# Fitting a helical minibinder to translation initiation factor IF-1

A loop proline, ringed by binder side chains and hydrogen-bonded through its backbone, is the landmark of this site on translation initiation factor IF-1 from a Limisphaerales bacterium. The binder is a helical protein of 77 residues.

Target sequence: MLPADTCRVGAVIVKTLAPGVWQVALPNGHRLVARVRRRELDRAAAAGLGPGSPVEVWVTPGDMSQGLVIFETQNQLKA

Starting binder sequence: SEEEVERILKEMAKNGLDAELWKKVLKGPEEKRRKARMLIRLFARAMRALKSGEEVERAKRMLKNIQLMGDVLKAEM

That proline is the target's Pro61. Nearby target residues include Cys7, Val9 and Val59 in strands, and Pro27, Asn28 and Met64 in loops. The binder meets this surface with helices 3 and 4.

All structures here are computational predictions, and all outcomes are calculated from their interfaces rather than measured. Each step applies several replacements to the incumbent, the best design so far, and compares the result with it.

## Step 1: M69A and V72Q

On binder helix 4, Met69 lies against the target's Cys7, Val59 and Met64, while Val72 meets the target's Val9, Leu26, Pro27 and Asn28. They become alanine and glutamine.

The variant ranks lower and is dropped, with no reliable placement on the target. Alanine removes most of a nonpolar side chain and glutamine brings an amide to a largely nonpolar patch, so either could be responsible.

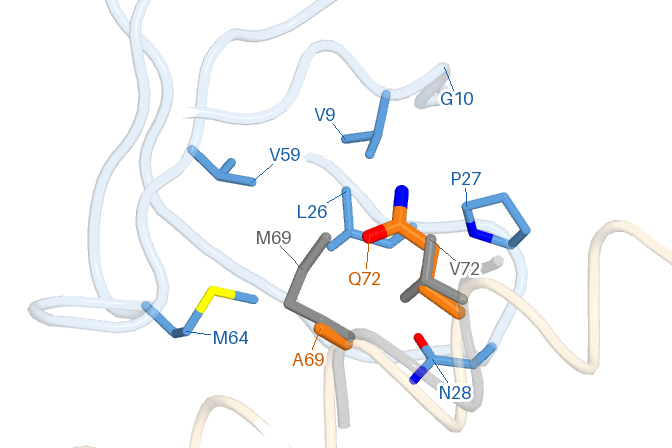
V72Q and M69A are laid onto the earlier design's pose, with old side chains gray, new ones orange, and target residues including Val9, Leu26 and Val59 blue. Each close-up shows one of several predicted models, with close polar atoms joined by dashes; the text goes by what most predictions agree on, which may be fewer bonds.

## Step 2: K35W, L68H and A75T

Lys35, on binder helix 3, touches target Cys7 and hydrogen-bonds to the backbone of target Arg8. On helix 4, Leu68 rests on target His30 and bonds through its own backbone to target Asn28, while Ala75 touches target Pro27.

With all three replaced, the design is less likely to bind, by the model, and the incumbent stays. The new contacts are uncertain, though crowding by tryptophan or the added polarity on helix 4 might disturb the fit.

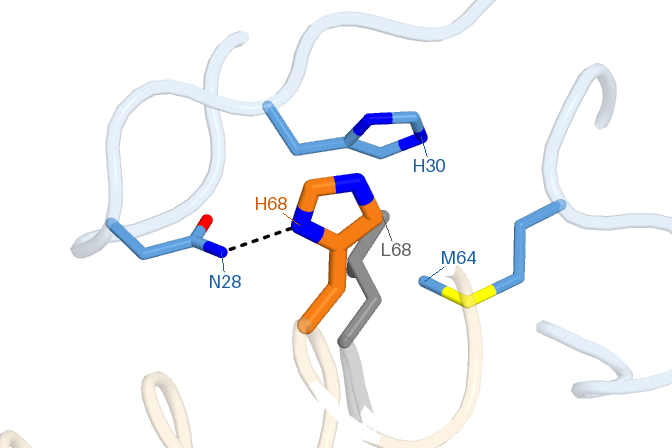
L68H is shown beside the target's Asn28, His30 and Met64.

## Step 3: N65Q and I66M

Both replacements sit on binder helix 4, facing target Pro61. Asn65 hydrogen-bonds to the proline's backbone and touches both it and target Met64, and Ile66 also leans on the proline.

Predicted affinity decreases, and the pair is discarded. No dependable bound arrangement emerges. Glutamine's extra carbon may carry its amide past the backbone partner, and methionine may be a less rigid support than isoleucine.

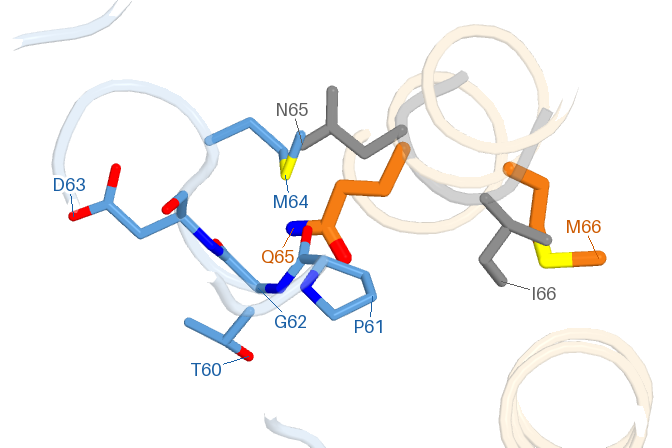
N65Q and I66M are overlaid on the earlier design's pose, next to the target's Thr60 through Met64.

## Step 4: D71H and V72N

The binder's Asp71, which touches target Asn28, becomes histidine. Its neighbor Val72, seated by the target's Val9, Leu26 and Pro27, becomes asparagine.

This pair comes out behind in the prediction and is not kept. Its position on the target is unresolved, but burying a polar amide among nonpolar side chains is a plausible cost.

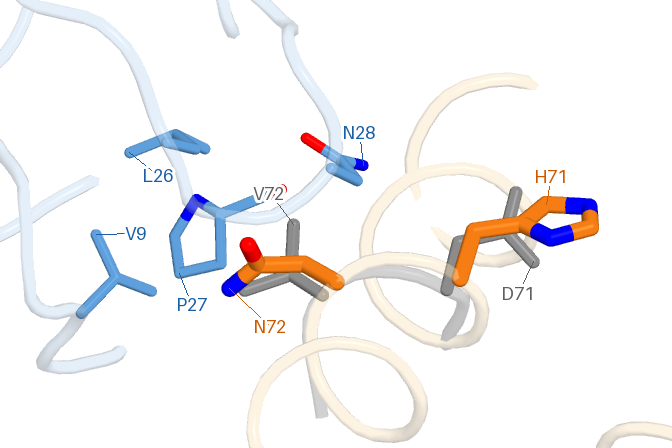
V72N and D71H appear with the target's Val9, Leu26, Pro27 and Asn28.

## Step 5: K35E, V72S and A75V

Glutamate reverses the charge of binder Lys35, beside target Cys7 and Arg8. Serine replaces Val72 at the patch around target Leu26, and valine enlarges Ala75 against target Pro27.

The changes are predicted to destabilize the complex, so the incumbent stands. Without a trustworthy structure the cause is open, although each polar substitute for Val72 so far belongs to a losing variant.

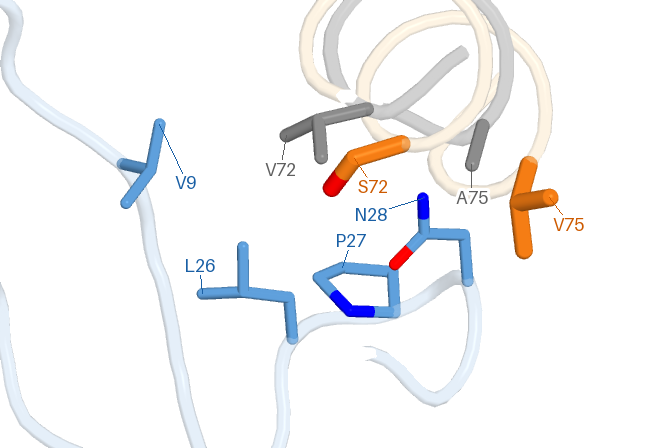
V72S and A75V are drawn near the target's Val9, Leu26, Pro27 and Asn28.

## Step 6: M38N and M69Y

Met38 on binder helix 3, which contacts target Asp5 and Cys7, becomes asparagine. Met69, against target Cys7, Val59 and Met64, becomes tyrosine.

The design ranks lower and is set aside, again without a clear binding mode. Tyrosine's ring may be too large for the space, or the short, polar asparagine may leave target surface uncovered.

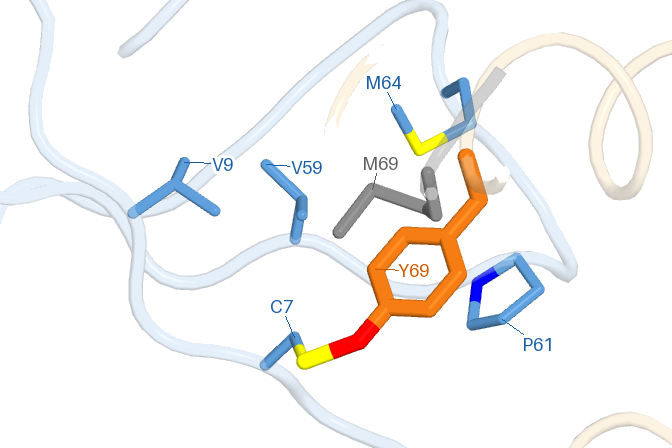
M69Y is shown among the target's Cys7, Val9, Val59, Pro61 and Met64.

## Step 7: K35R and L39F

On binder helix 3, arginine keeps the positive charge of Lys35, the partner of target Cys7 and Arg8. Phenylalanine replaces Leu39, which only grazes target Pro61.

By the model, binding becomes less likely, and neither replacement is retained. The variant cannot be placed with certainty. Both side chains grow, which might hold the helix away from the target.

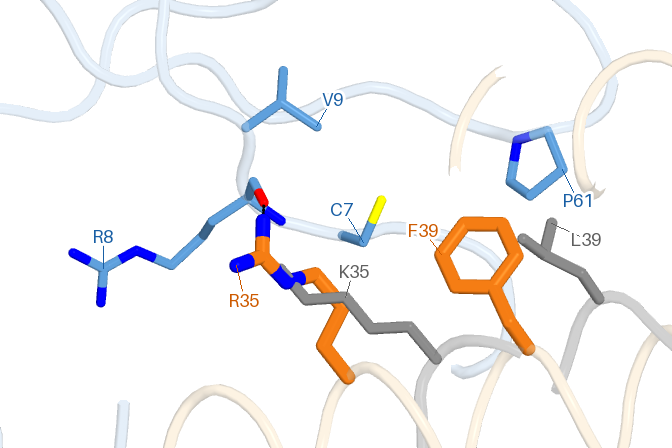
K35R and L39F appear beside the target's Cys7, Arg8, Val9 and Pro61.

## Step 8: K35Q and M69L

Neutral glutamine replaces binder Lys35 at target Cys7 and Arg8. Leucine replaces binder Met69 at target Cys7, Val59 and Met64.

Predicted affinity increases, and this design becomes the incumbent. Gln35 keeps both the Cys7 contact and the hydrogen bond to Arg8's backbone, while Leu69 sits against target Val59, Pro61 and Met64. Elsewhere, binder Leu39 reaches target Cys7 and Glu76 reaches target Val9, though Asp71 loses touch with target Asn28.

Glutamine may help by making the bond without a positive charge near an arginine, and leucine offers nonpolar bulk with less flexibility to give up on binding. Their contributions cannot be separated.

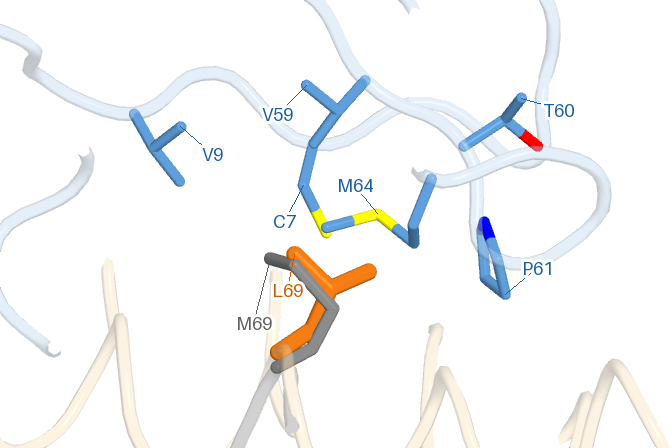
M69L is shown with target residues including Cys7, Val59, Pro61 and Met64.

## Step 9: E55R, A59N and K74H

Glu55 lies in a binder loop, and Ala59 and Lys74 lie on helix 4. None has a lasting contact with the target.

The variant comes out ahead in the prediction, and all three replacements carry forward. The new residues make no consistent contact either, so the interface does not explain the gain.

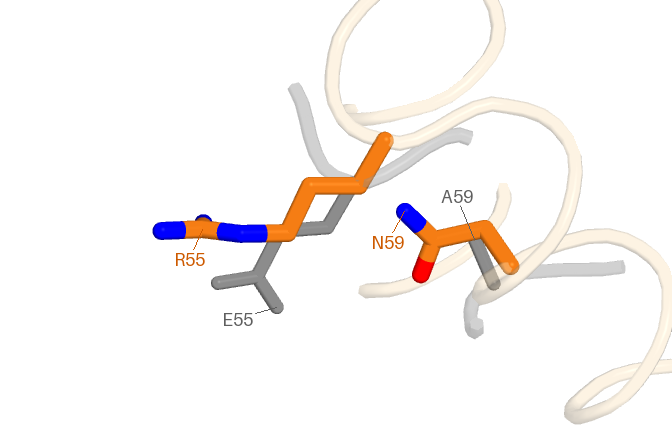
E55R and A59N are shown with no target residue close enough to draw.

## Step 10: K14E, L17Y and E30P

These replacements alter binder Lys14 on helix 1, Leu17 in a loop and Glu30 on helix 3, none of which regularly touches the target.

Together they are predicted to stabilize the complex, and they join the incumbent. They too stay off the interface. An effect on the binder's own fold is possible, but the contacts offer no evidence for it.

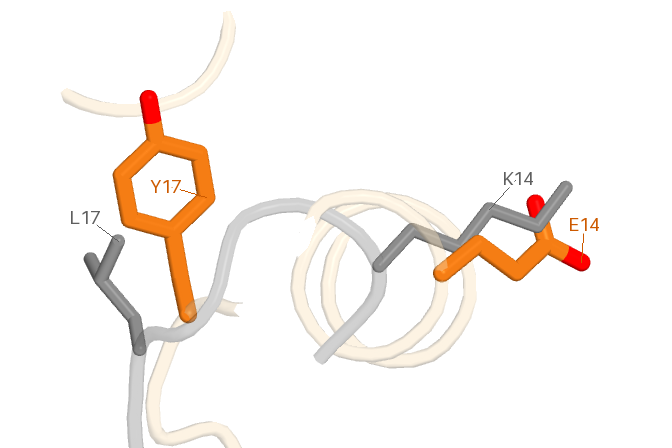
K14E and L17Y appear without any target residue in drawing range.

## Step 11: L68I and L69M

In the incumbent, binder Leu68 touches target His30 and Met64, and Leu69 touches target Cys7, Val59, Pro61 and Met64. The first becomes isoleucine and the second returns to methionine.

The result ranks lower, so both leucines stay. Ile68 keeps the same partners, whereas Met69 misses Pro61. That loss may matter, as may isoleucine's branching next to the backbone, which suits a helix less well.

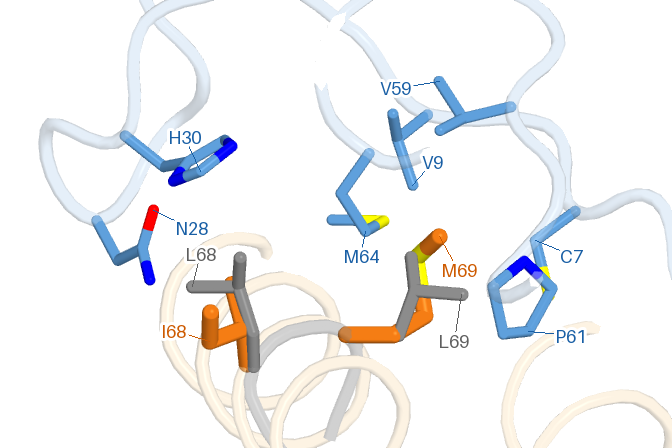
L69M and L68I are drawn with target residues including His30, Val59, Pro61 and Met64.

## Step 12: Q35I and L68M

Isoleucine replaces binder Gln35, which touches target Cys7 and bonds to the backbone of target Arg8. Methionine replaces Leu68 at target His30 and Met64.

Predicted affinity falls, and the incumbent holds. Met68 retains its neighbors and Ile35 still touches Cys7, but the Arg8 bond disappears and binder Leu69 loses Cys7. Isoleucine's side chain cannot hydrogen-bond, which is a likely part of the cost.

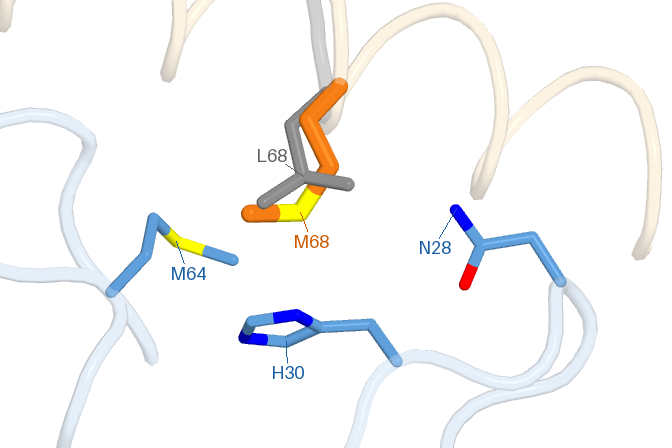
L68M is shown next to the target's Asn28, His30 and Met64.

## Step 13: W22F and E76D

Trp22, on binder helix 2 and outside the interface, becomes phenylalanine. Glu76 on helix 4, which touches target Val9 and Pro27 and bonds to the backbone of target Gly10, shortens to aspartate.

The model finds this design more likely to bind, and it takes over as incumbent. Asp76 preserves those interactions, binder Leu73 gains target Cys7, and Phe22 remains off the interface. A shorter acid may make the same bond with less flexibility, though an indirect effect of Phe22 is also possible.

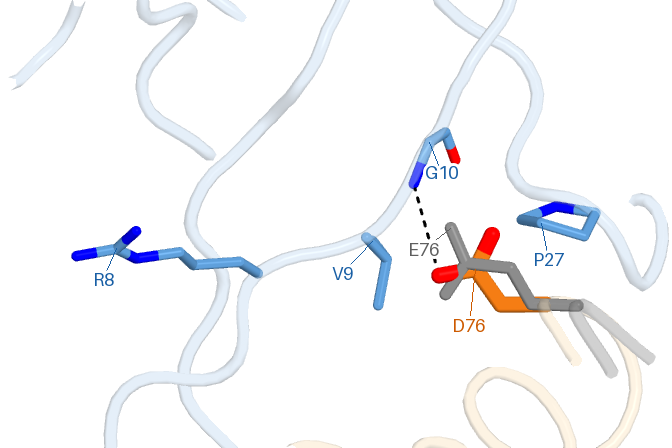
E76D appears beside the target's Arg8, Val9, Gly10 and Pro27.

## Step 14: N65W and D76W

Tryptophan replaces both binder Asn65 and Asp76, which hydrogen-bond to the target backbone at Pro61 and Gly10, respectively.

The variant comes out far behind in the prediction and is rejected. Trp65 touches target Pro61 and Met64, and Trp76 spreads over target Arg8, Val9, Gly10 and Pro27. Both hydrogen bonds are gone, however, as is binder Leu73's contact with target Cys7. The large rings probably spoil the close fit while giving up the polar links.

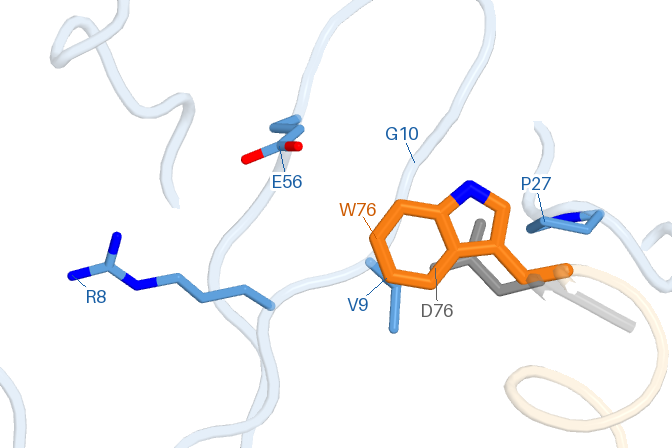
D76W is shown with the target's Arg8, Val9, Gly10, Pro27 and Glu56.

## Step 15: Q35Y, M62S and L69V

Binder Gln35, at target Cys7 and Arg8, becomes tyrosine. On helix 4, serine replaces Met62 at target Pro61, and valine replaces Leu69, which now spans target Cys7, Val59, Thr60, Pro61 and Met64.

The combination ranks lower and is not carried forward. Tyr35 keeps the Arg8 backbone bond, but Ser62 only brushes target Pro61 and Gly62, and Val69 retains just Pro61 and Met64. Binder Leu42 gains Pro61, while Leu39 loses Cys7 and Pro61 and Leu73 loses Cys7. Thinner nonpolar coverage is a reasonable explanation.

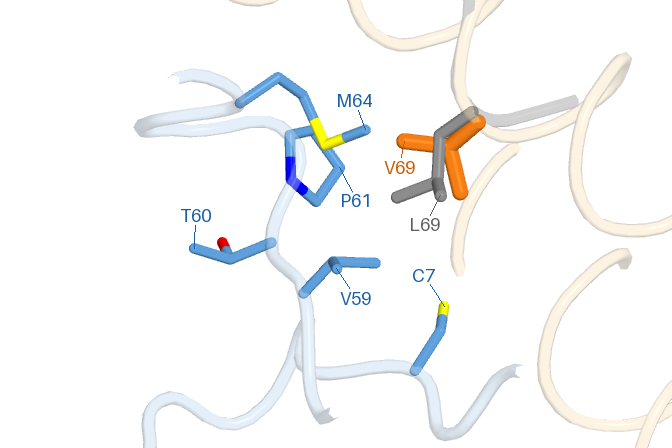
L69V is drawn among the target's Cys7, Val59, Thr60, Pro61 and Met64.

## Step 16: L69M and D76M

Methionine replaces both binder Leu69, between target Cys7 and the Pro61 loop, and Asp76, at target Val9, Gly10 and Pro27.

Predicted affinity is about unchanged, and the incumbent remains. Met69 lacks the target Thr60 and Pro61 contacts, Met76 touches Val9 and Pro27 without the Gly10 bond, and binder Leu73 loses Cys7. Nonpolar contact from Met76 may offset these losses. The tie suggests that neither Leu69 nor the Gly10 bond is indispensable.

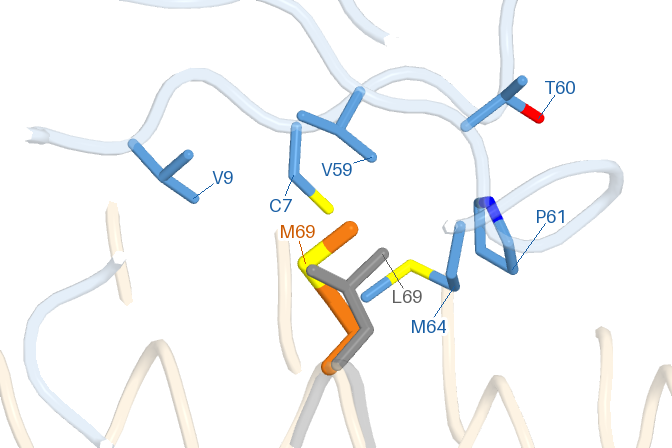
L69M appears with target residues including Cys7, Val59, Pro61 and Met64.

## Step 17: L69I and D71T

Binder Leu69, which reaches from target Cys7 and Val59 to the Pro61 loop, becomes its isomer isoleucine. Asp71, which in the incumbent touches and hydrogen-bonds to target Asn28, becomes threonine.

The pair is predicted to destabilize the complex greatly and is discarded. Ile69 keeps leucine's partners, and Thr71 keeps the hydrogen bond but not the close packing. Binder Leu39, Leu73 and Asp76 lose target Pro61, Cys7 and Val9, respectively. Both new residues branch next to the backbone and may shift helix 4, which could explain losses away from the replacements.

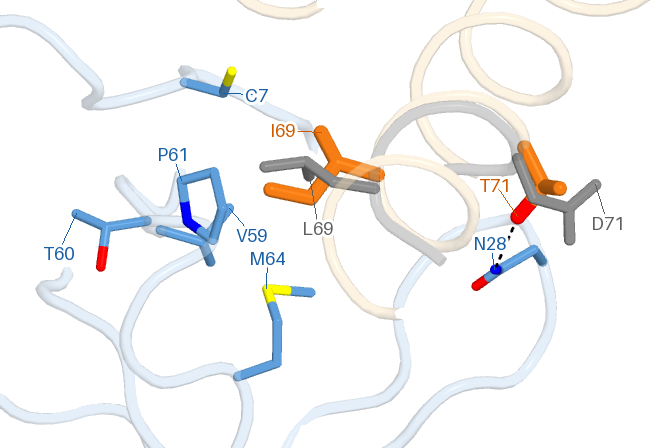
L69I and D71T are shown with target residues including Cys7, Asn28, Val59 and Pro61.

## The resulting design

The best design is the one from step 13, which ranks far higher than the start and has a confidently predicted interface. It carries K14E, L17Y, W22F, E30P, K35Q, E55R, A59N, M69L, K74H and E76D.

Final binder sequence: SEEEVERILKEMAENGYDAELFKKVLKGPPEKRRQARMLIRLFARAMRALKSGERVERNKRMLKNIQLLGDVLHADM

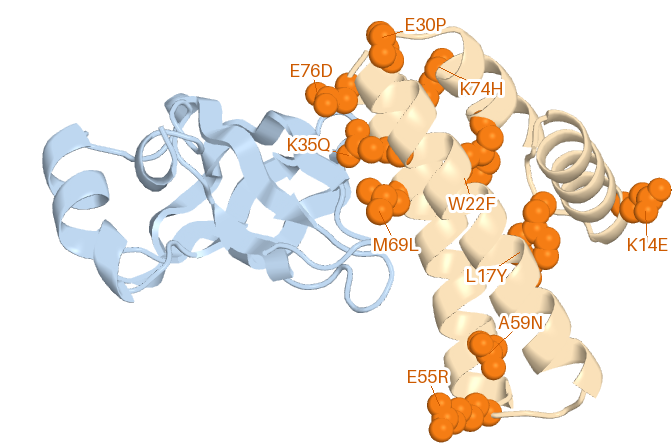
The whole final complex shows the target in pale blue, the binder in pale orange, and side chains that differ from the start as orange spheres.

## What this target wants from a binder

The predictions favor a nonpolar center built from medium-sized side chains. Binder position 69 covers target Cys7, Val59 and the Pro61 loop. Leucine is the favored choice there and methionine is workable, while alanine, valine, isoleucine and tyrosine appear only in losing variants. Binder Leu39, Met62, Ile66 and Leu73 extend the cover over Pro61 and Cys7, Leu68 meets target His30 and Met64, and Val72 supplies a small nonpolar group for target Val9 and Leu26.

Around this center, the model prefers compact polar side chains, mostly bonded to the target backbone: binder Gln35 to Arg8, Asn65 to Pro61 and Asp76 to Gly10, with Asp71 bonding to target Asn28. Position 76 also appears to tolerate methionine.

The predictions argue against polar residues at binder position 72, large rings in place of the hydrogen-bonding side chains, and added branching near the backbone at 68, 69 and 71. Replacements outside the interface can also raise predicted affinity, for reasons the contacts do not reveal. Because every step changes several residues, each single-position preference remains an inference.